Client: The target is a BrnT family toxin from Alphaproteobacteria: MSDFDPAKDAINCAKHGISLARWVDIDMQVTLKDKRRDYGEDRYRAYGYIDGLPYCLVFADRNGKVRPISLRRAHMKEIRRHVT

The starting nanobody is: QLQLVESGGGLVQAGGSMRLSCAASGTFFIASFGWHRQAPGKQRELVAKIGIYLPSYDDSVKGRFTISRDNTKNTVYLQMNSLKVEDTAVYYCAARAYLNIGRTYWGQGTQVTVSS

Computed backbone of the complex, before any changes:
Amino acid sequence: MSDFDPAKDAINCAKHGISLARWVDIDMQVTLKDKRRDYGEDRYRAYGYIDGLPYCLVFADRNGKVRPISLRRAHMKEIRRHVT
Amino acid sequence: QLQLVESGGGLVQAGGSMRLSCAASGTFFIASFGWHRQAPGKQRELVAKIGIYLPSYDDSVKGRFTISRDNTKNTVYLQMNSLKVEDTAVYYCAARAYLNIGRTYWGQGTQVTVSS
Repeated sequence: MSDFDPAKDAINCAKHGISLARWVDIDMQVTLKDKRRDYGEDRYRAYGYIDGLPYCLVFADRNGKVRPISLRRAHMKEIRRHVT
Repeated sequence: QLQLVESGGGLVQAGGSMRLSCAASGTFFIASFGWHRQAPGKQRELVAKIGIYLPSYDDSVKGRFTISRDNTKNTVYLQMNSLKVEDTAVYYCAARAYLNIGRTYWGQGTQVTVSS
């Protein structure tokens, strides 16, 4: 399923108020490749809903193996900005 | 391109069970899979959907059908138990890849016929 560092989960909880484990619940609406810097791996931002509320998930993908990196609450207009 | 291939359909008696499979081509991560069905003369309807992990079901199949996915094989399954004549339809696999989230890819469909 998912495999993430407990330290990263603790940081996500402290920073964003939600466990990174909730990433499996996201109903993705739009996904963008994250090219803001060279991470040494392909990274993506997905905007979607968890329990009807908007979130932003950052994740890495290596040959179909997805690793969650961060999960934060999003504003609805962030989703609308990326959906035409 | 993403291609979906369904298998496992056929003829089954009412009360019986059947398992459908749908394999997605390549190494693409699929954001969600769905199974839809279309009975003769009717609109195609969603039967079950699974995101990364969480499944959801149409009320008419809850408790009888189970959707699951195996990400190592990029494959989605539909286990259909306690089949009824009204479950007779062509079943279609659908998928949305995260890189092209606005597009739904469809399989060719597989016939499921439930005889009384």

Consultant: All structures here, and all gains, losses or ties in binding, are computed rather than measured.

Client: What does Y98Q in the binder's CDR3 do?

Consultant: The predicted effect is negative. Neither the Tyr98 nor the Gln98 binder can be placed reliably on the target, so contacts cannot explain it.

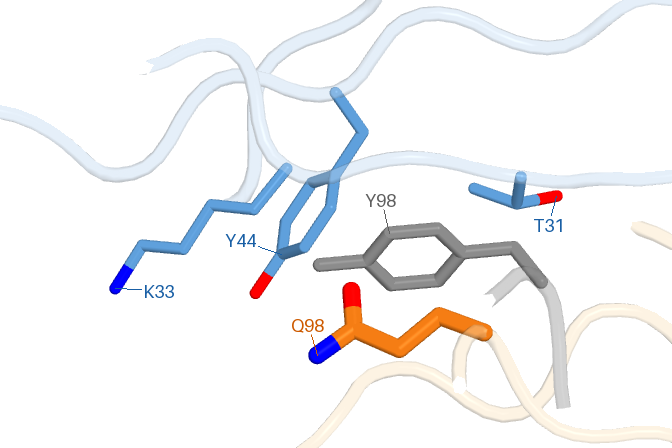
Y98Q, with the old binder overlaid on the new pose: old side chain gray, new one orange, and target Thr31, Lys33 and Tyr44 blue. The close-ups each come from a single predicted structure, whose polar contacts are dashed; the text goes by what most predictions agree on, which may be fewer bonds.

Client: And Y53R in CDR2?

Consultant: It is predicted to be advantageous, and this mutant becomes the parent sequence. With Tyr53 the binding mode is uncertain, whereas Arg53 rests against target Val24 and forms a salt bridge with Asp25. Pairing opposite charges probably helps position the loop.

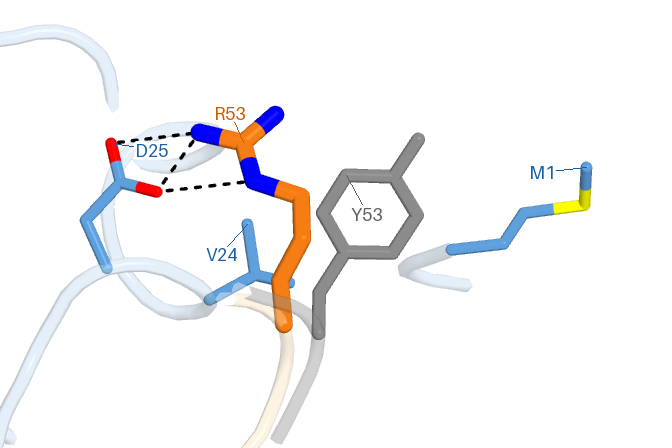
Y53R with target Met1, Val24 and Asp25.

Client: How about F28Y in CDR1?

Consultant: It is predicted to be tolerated, without gain, so the parent sequence stays. Either ring only grazes target Gly64, apparently leaving the added hydroxyl little to do.

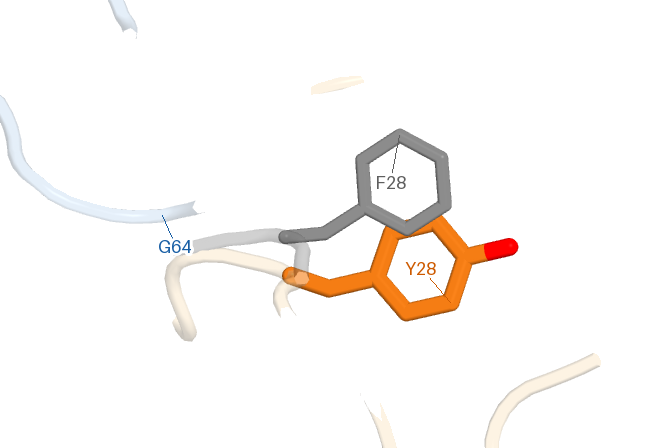
F28Y with target Gly64.

Client: What about F29V next door?

Consultant: That is predicted to be damaging. Binder Phe29 lies against target Gly64 and Val66, and with valine the pose becomes uncertain. The shorter side chain may not reach that surface.

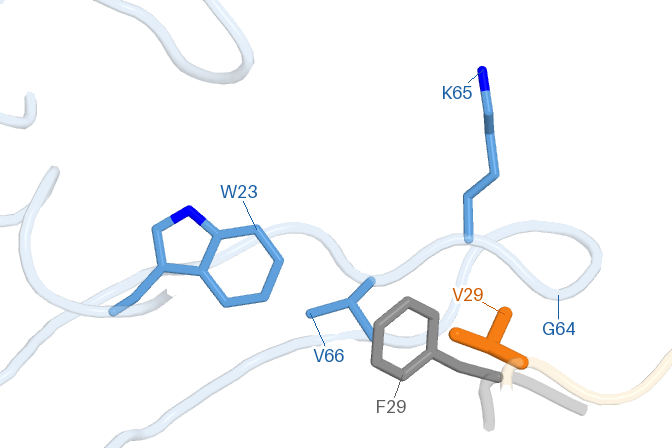
F29V with target Trp23, Gly64, Lys65 and Val66.

Client: How does T27S/I101V fare?

Consultant: The predicted effect is neutral, and neither substitution is kept. In CDR1, Ser27 retains threonine's backbone hydrogen bond to target Gly64 and adds contact with Asn63. In CDR3, Ile101 touches target Gln29, while Val101 touches Val30 instead.

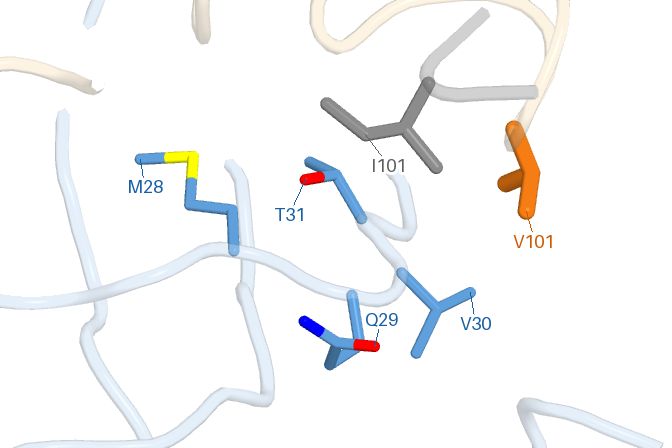
I101V with target Met28, Gln29, Val30 and Thr31.

Client: And Y98N?

Consultant: It has a negative predicted effect. In the parent sequence, Tyr98 nestles against target Thr31, Tyr44, Phe59 and Asp61, with a backbone hydrogen bond to Thr31 and a further hydrogen bond to Asp61. The mutant has no dependable pose, perhaps because small, polar asparagine cannot replace the ring's packing.

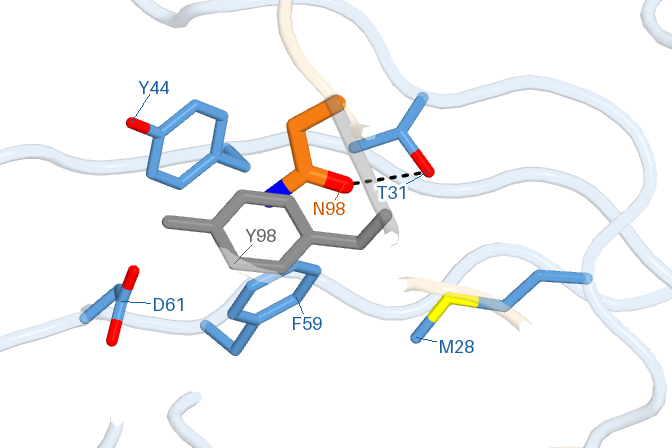
Y98N with target Met28, Thr31, Tyr44, Phe59 and Asp61.

Client: What happens with L54I/Y98R?

Consultant: The pair is predicted to be damaging. Binder Leu54 in CDR2 normally leans on target Asp25, but neither that contact nor those of Tyr98 can be traced in the uncertain mutant complex. Arginine's charge may suit the aromatic patch poorly, though either substitution could be responsible.

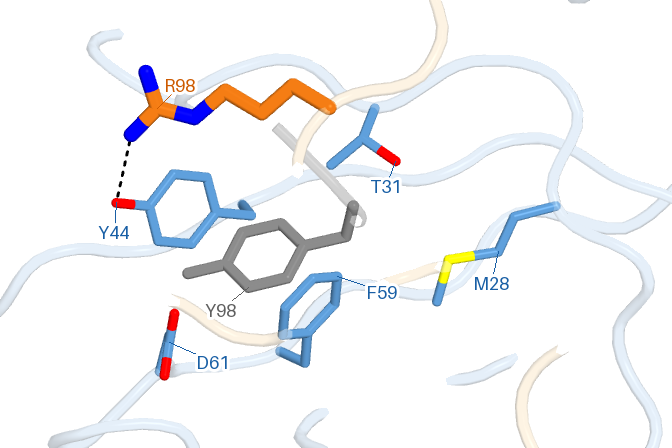
Y98R with target Met28, Thr31, Tyr44, Phe59 and Asp61.

Client: And I52Y/R53I, both in CDR2?

Consultant: The predicted effect is negative. Binder Ile52 sits against target Trp23 and Val24, and Arg53 supplies the salt bridge; with both replaced, no convincing pose emerges. Extra bulk at 52, lost charge at 53, or both might be the cause.

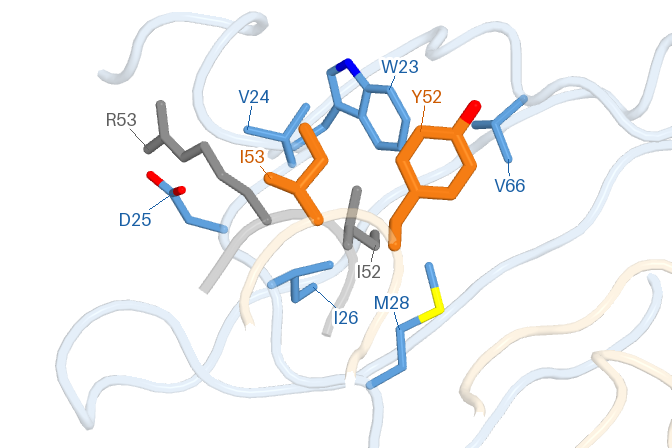
I52Y/R53I with target Trp23, Val24, Asp25, Ile26, Met28 and Val66.

Client: What does F28S do?

Consultant: Serine is predicted to be tolerated, but is not carried forward. The glancing contact with target Gly64 disappears, as does binder Phe29's packing on that glycine. The ring at 28 seems dispensable.

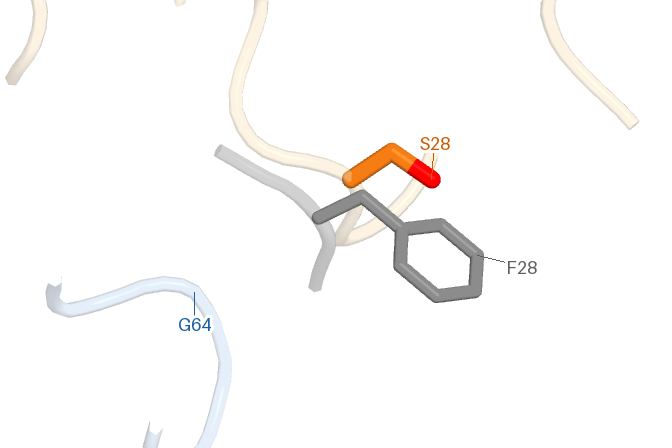
F28S with target Gly64.

Client: How about F29L?

Consultant: Leucine is predicted to be damaging. Phe29's fit against target Gly64 and Val66 gives way to an unreliable pose, suggesting that hydrophobicity alone is not enough here.

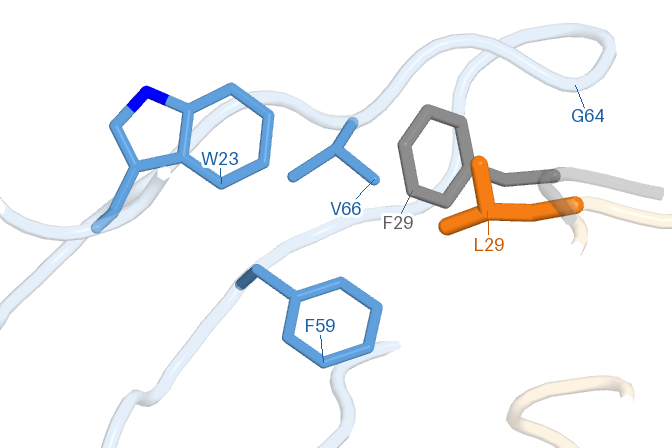
F29L with target Trp23, Phe59, Gly64 and Val66.

Client: And T27S alone?

Consultant: Its predicted effect is neutral, so Thr27 stays. Serine again touches target Asn63 and keeps the hydrogen bond to Gly64. That bond joins two backbones, which may be why losing a methyl group matters little.

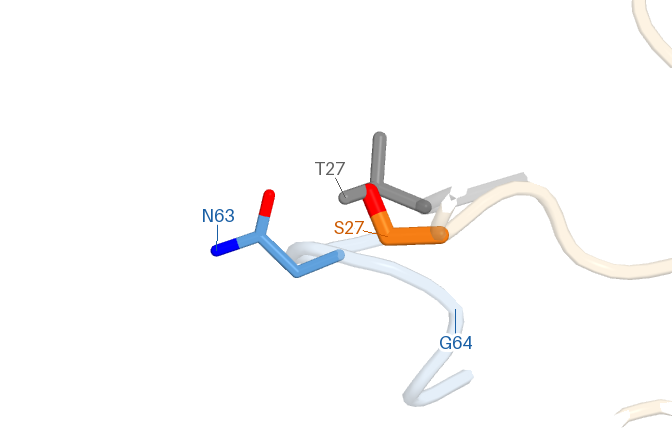
T27S with target Asn63 and Gly64.

Client: What about F28V?

Consultant: The predicted effect is positive, and Val28 joins Arg53 in the parent sequence. Phe28 only brushes target Gly64 and valine makes no lasting contact, so local contacts do not explain the gain. Binder Ile101 does pick up target Val30, so the benefit could be indirect.

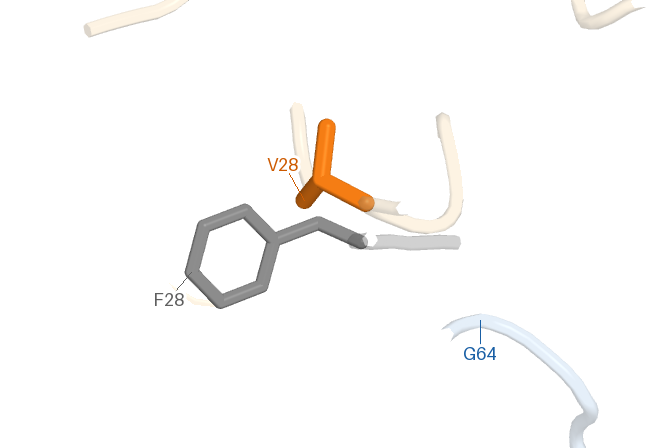
F28V with target Gly64.

Client: How does R53V compare?

Consultant: It is predicted to be severely damaging. In this parent sequence Arg53 contacts target Val24, though the salt bridge is not evident, and with valine the binder has no clear placement. Arginine's reach, and its charge near target Asp25, may both matter.

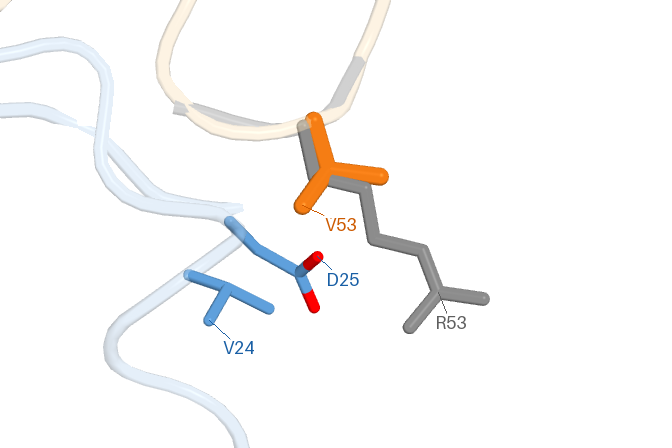
R53V with target Val24 and Asp25.

Client: And K49S in CDR2?

Consultant: It is predicted to be tolerated, and the parent sequence is unchanged. Lys49 only skims target Asp27 and serine has no consistent contact, so there seems little to lose.

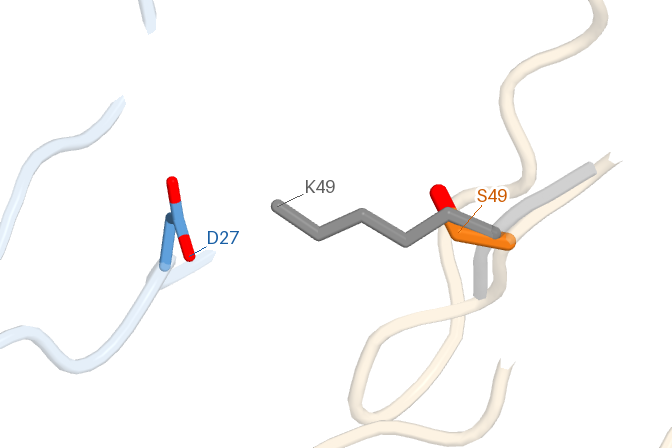
K49S with target Asp27.

Client: What happens with R53G/Y98S?

Consultant: The predicted effect is strongly negative. The binder gives up Arg53, which lies on target Val24, and Tyr98, which covers target Thr31, Tyr44, Phe59 and Asp61, and no trustworthy pose remains. Shrinking both probably strips packing from two loops, but their shares cannot be separated.

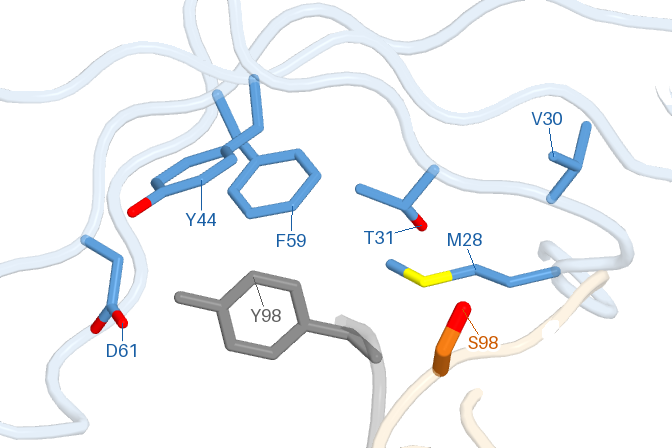
Y98S, with the mutant overlaid on the parent sequence's pose, beside target Met28, Val30, Thr31, Tyr44, Phe59 and Asp61.

Client: And Y98I/I101L?

Consultant: This mutant is predicted to be highly advantageous and becomes the parent sequence. Ile98 keeps the backbone hydrogen bond to target Thr31 and the contact with Phe59, but leaves Tyr44 and Asp61 for Met28 and Val66. Leu101 covers target Met28, Gln29 and Val30, just as isoleucine does. Binder Leu99 now meets target Phe59 and Asp61, and framework Asn71 reaches target Met1. A compact hydrophobic residue at 98 plausibly fits this nonpolar patch better, although neither substitution can be credited alone.

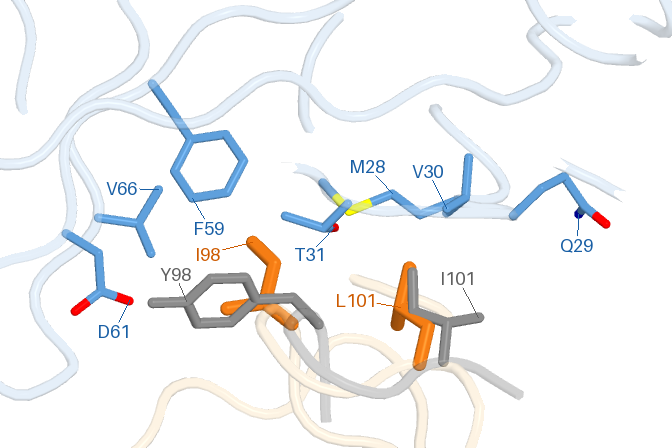
Y98I/I101L with target Met28, Gln29, Val30, Thr31, Phe59, Asp61 and Val66.

Client: What does F29L do in this background?

Consultant: Its predicted effect is negative, so Phe29 stays. Leucine keeps target Gly64 and Val66 and adds Asp61 and Lys65, while binder Leu99 gains target Thr31. However, the binder loses Thr27's hydrogen bond to target Gly64, Asn71's contact with target Met1 and Leu99's with target Phe59. Leucine may shift the binder at the expense of the wider fit.

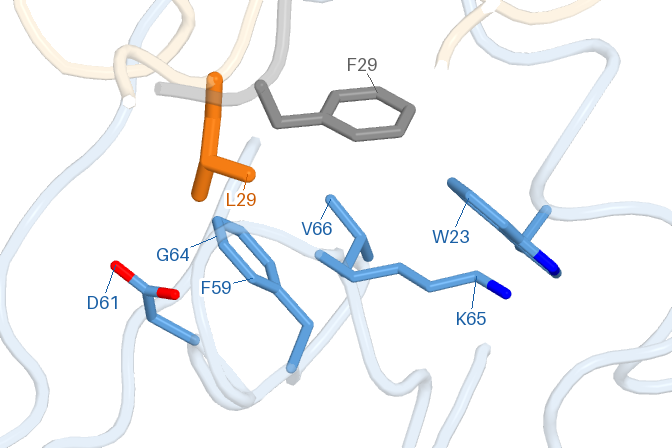
F29L with target Trp23, Phe59, Asp61, Gly64, Lys65 and Val66.

Client: Which design is best overall?

Consultant: The one carrying F28V/Y53R/Y98I/I101L. It is predicted to bind far better than the start, with moderate confidence in the modelled interface.

Its sequence is: QLQLVESGGGLVQAGGSMRLSCAASGTVFIASFGWHRQAPGKQRELVAKIGIRLPSYDDSVKGRFTISRDNTKNTVYLQMNSLKVEDTAVYYCAARAILNLGRTYWGQGTQVTVSS

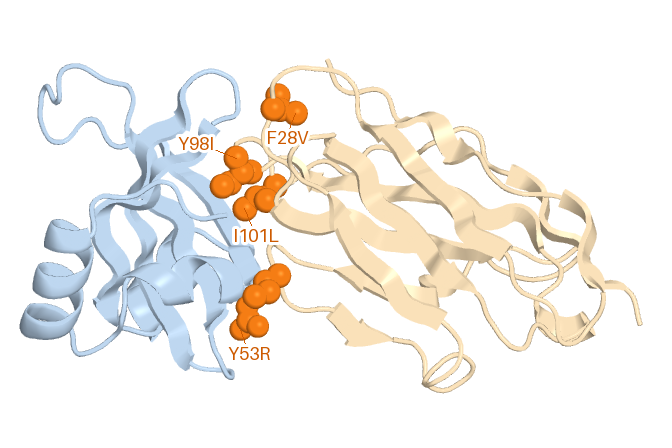
The final complex, target pale blue and binder pale orange, with side chains that differ from the start as orange spheres.

Client: So what does this target want from a binder?

Consultant: The predictions favor a hydrophobic CDR3 against the target's strands: Ile98 on target Met28, Phe59 and Val66, with a backbone hydrogen bond to Thr31; Leu99 on target Tyr44, Phe59 and Asp61; and Leu101 along target Met28 to Val30.

At the target's helix, they favor binder Ile52 on Trp23 and Val24, binder Leu54 on Asp25, and the long, positive binder Arg53, which in the final model pairs with target Asp25 and shares a backbone hydrogen bond with Val24. In CDR1, they favor aromatic Phe29 over target Gly64 and Val66, and valine at 28 despite its lack of steady contact. Threonine or serine serves at binder position 27, and lysine or serine at 49.

They argue against valine or leucine at binder position 29, small or uncharged replacements for Arg53, and polar or charged residues such as glutamine, asparagine, serine and arginine at 98, though the last two appear only in double mutants.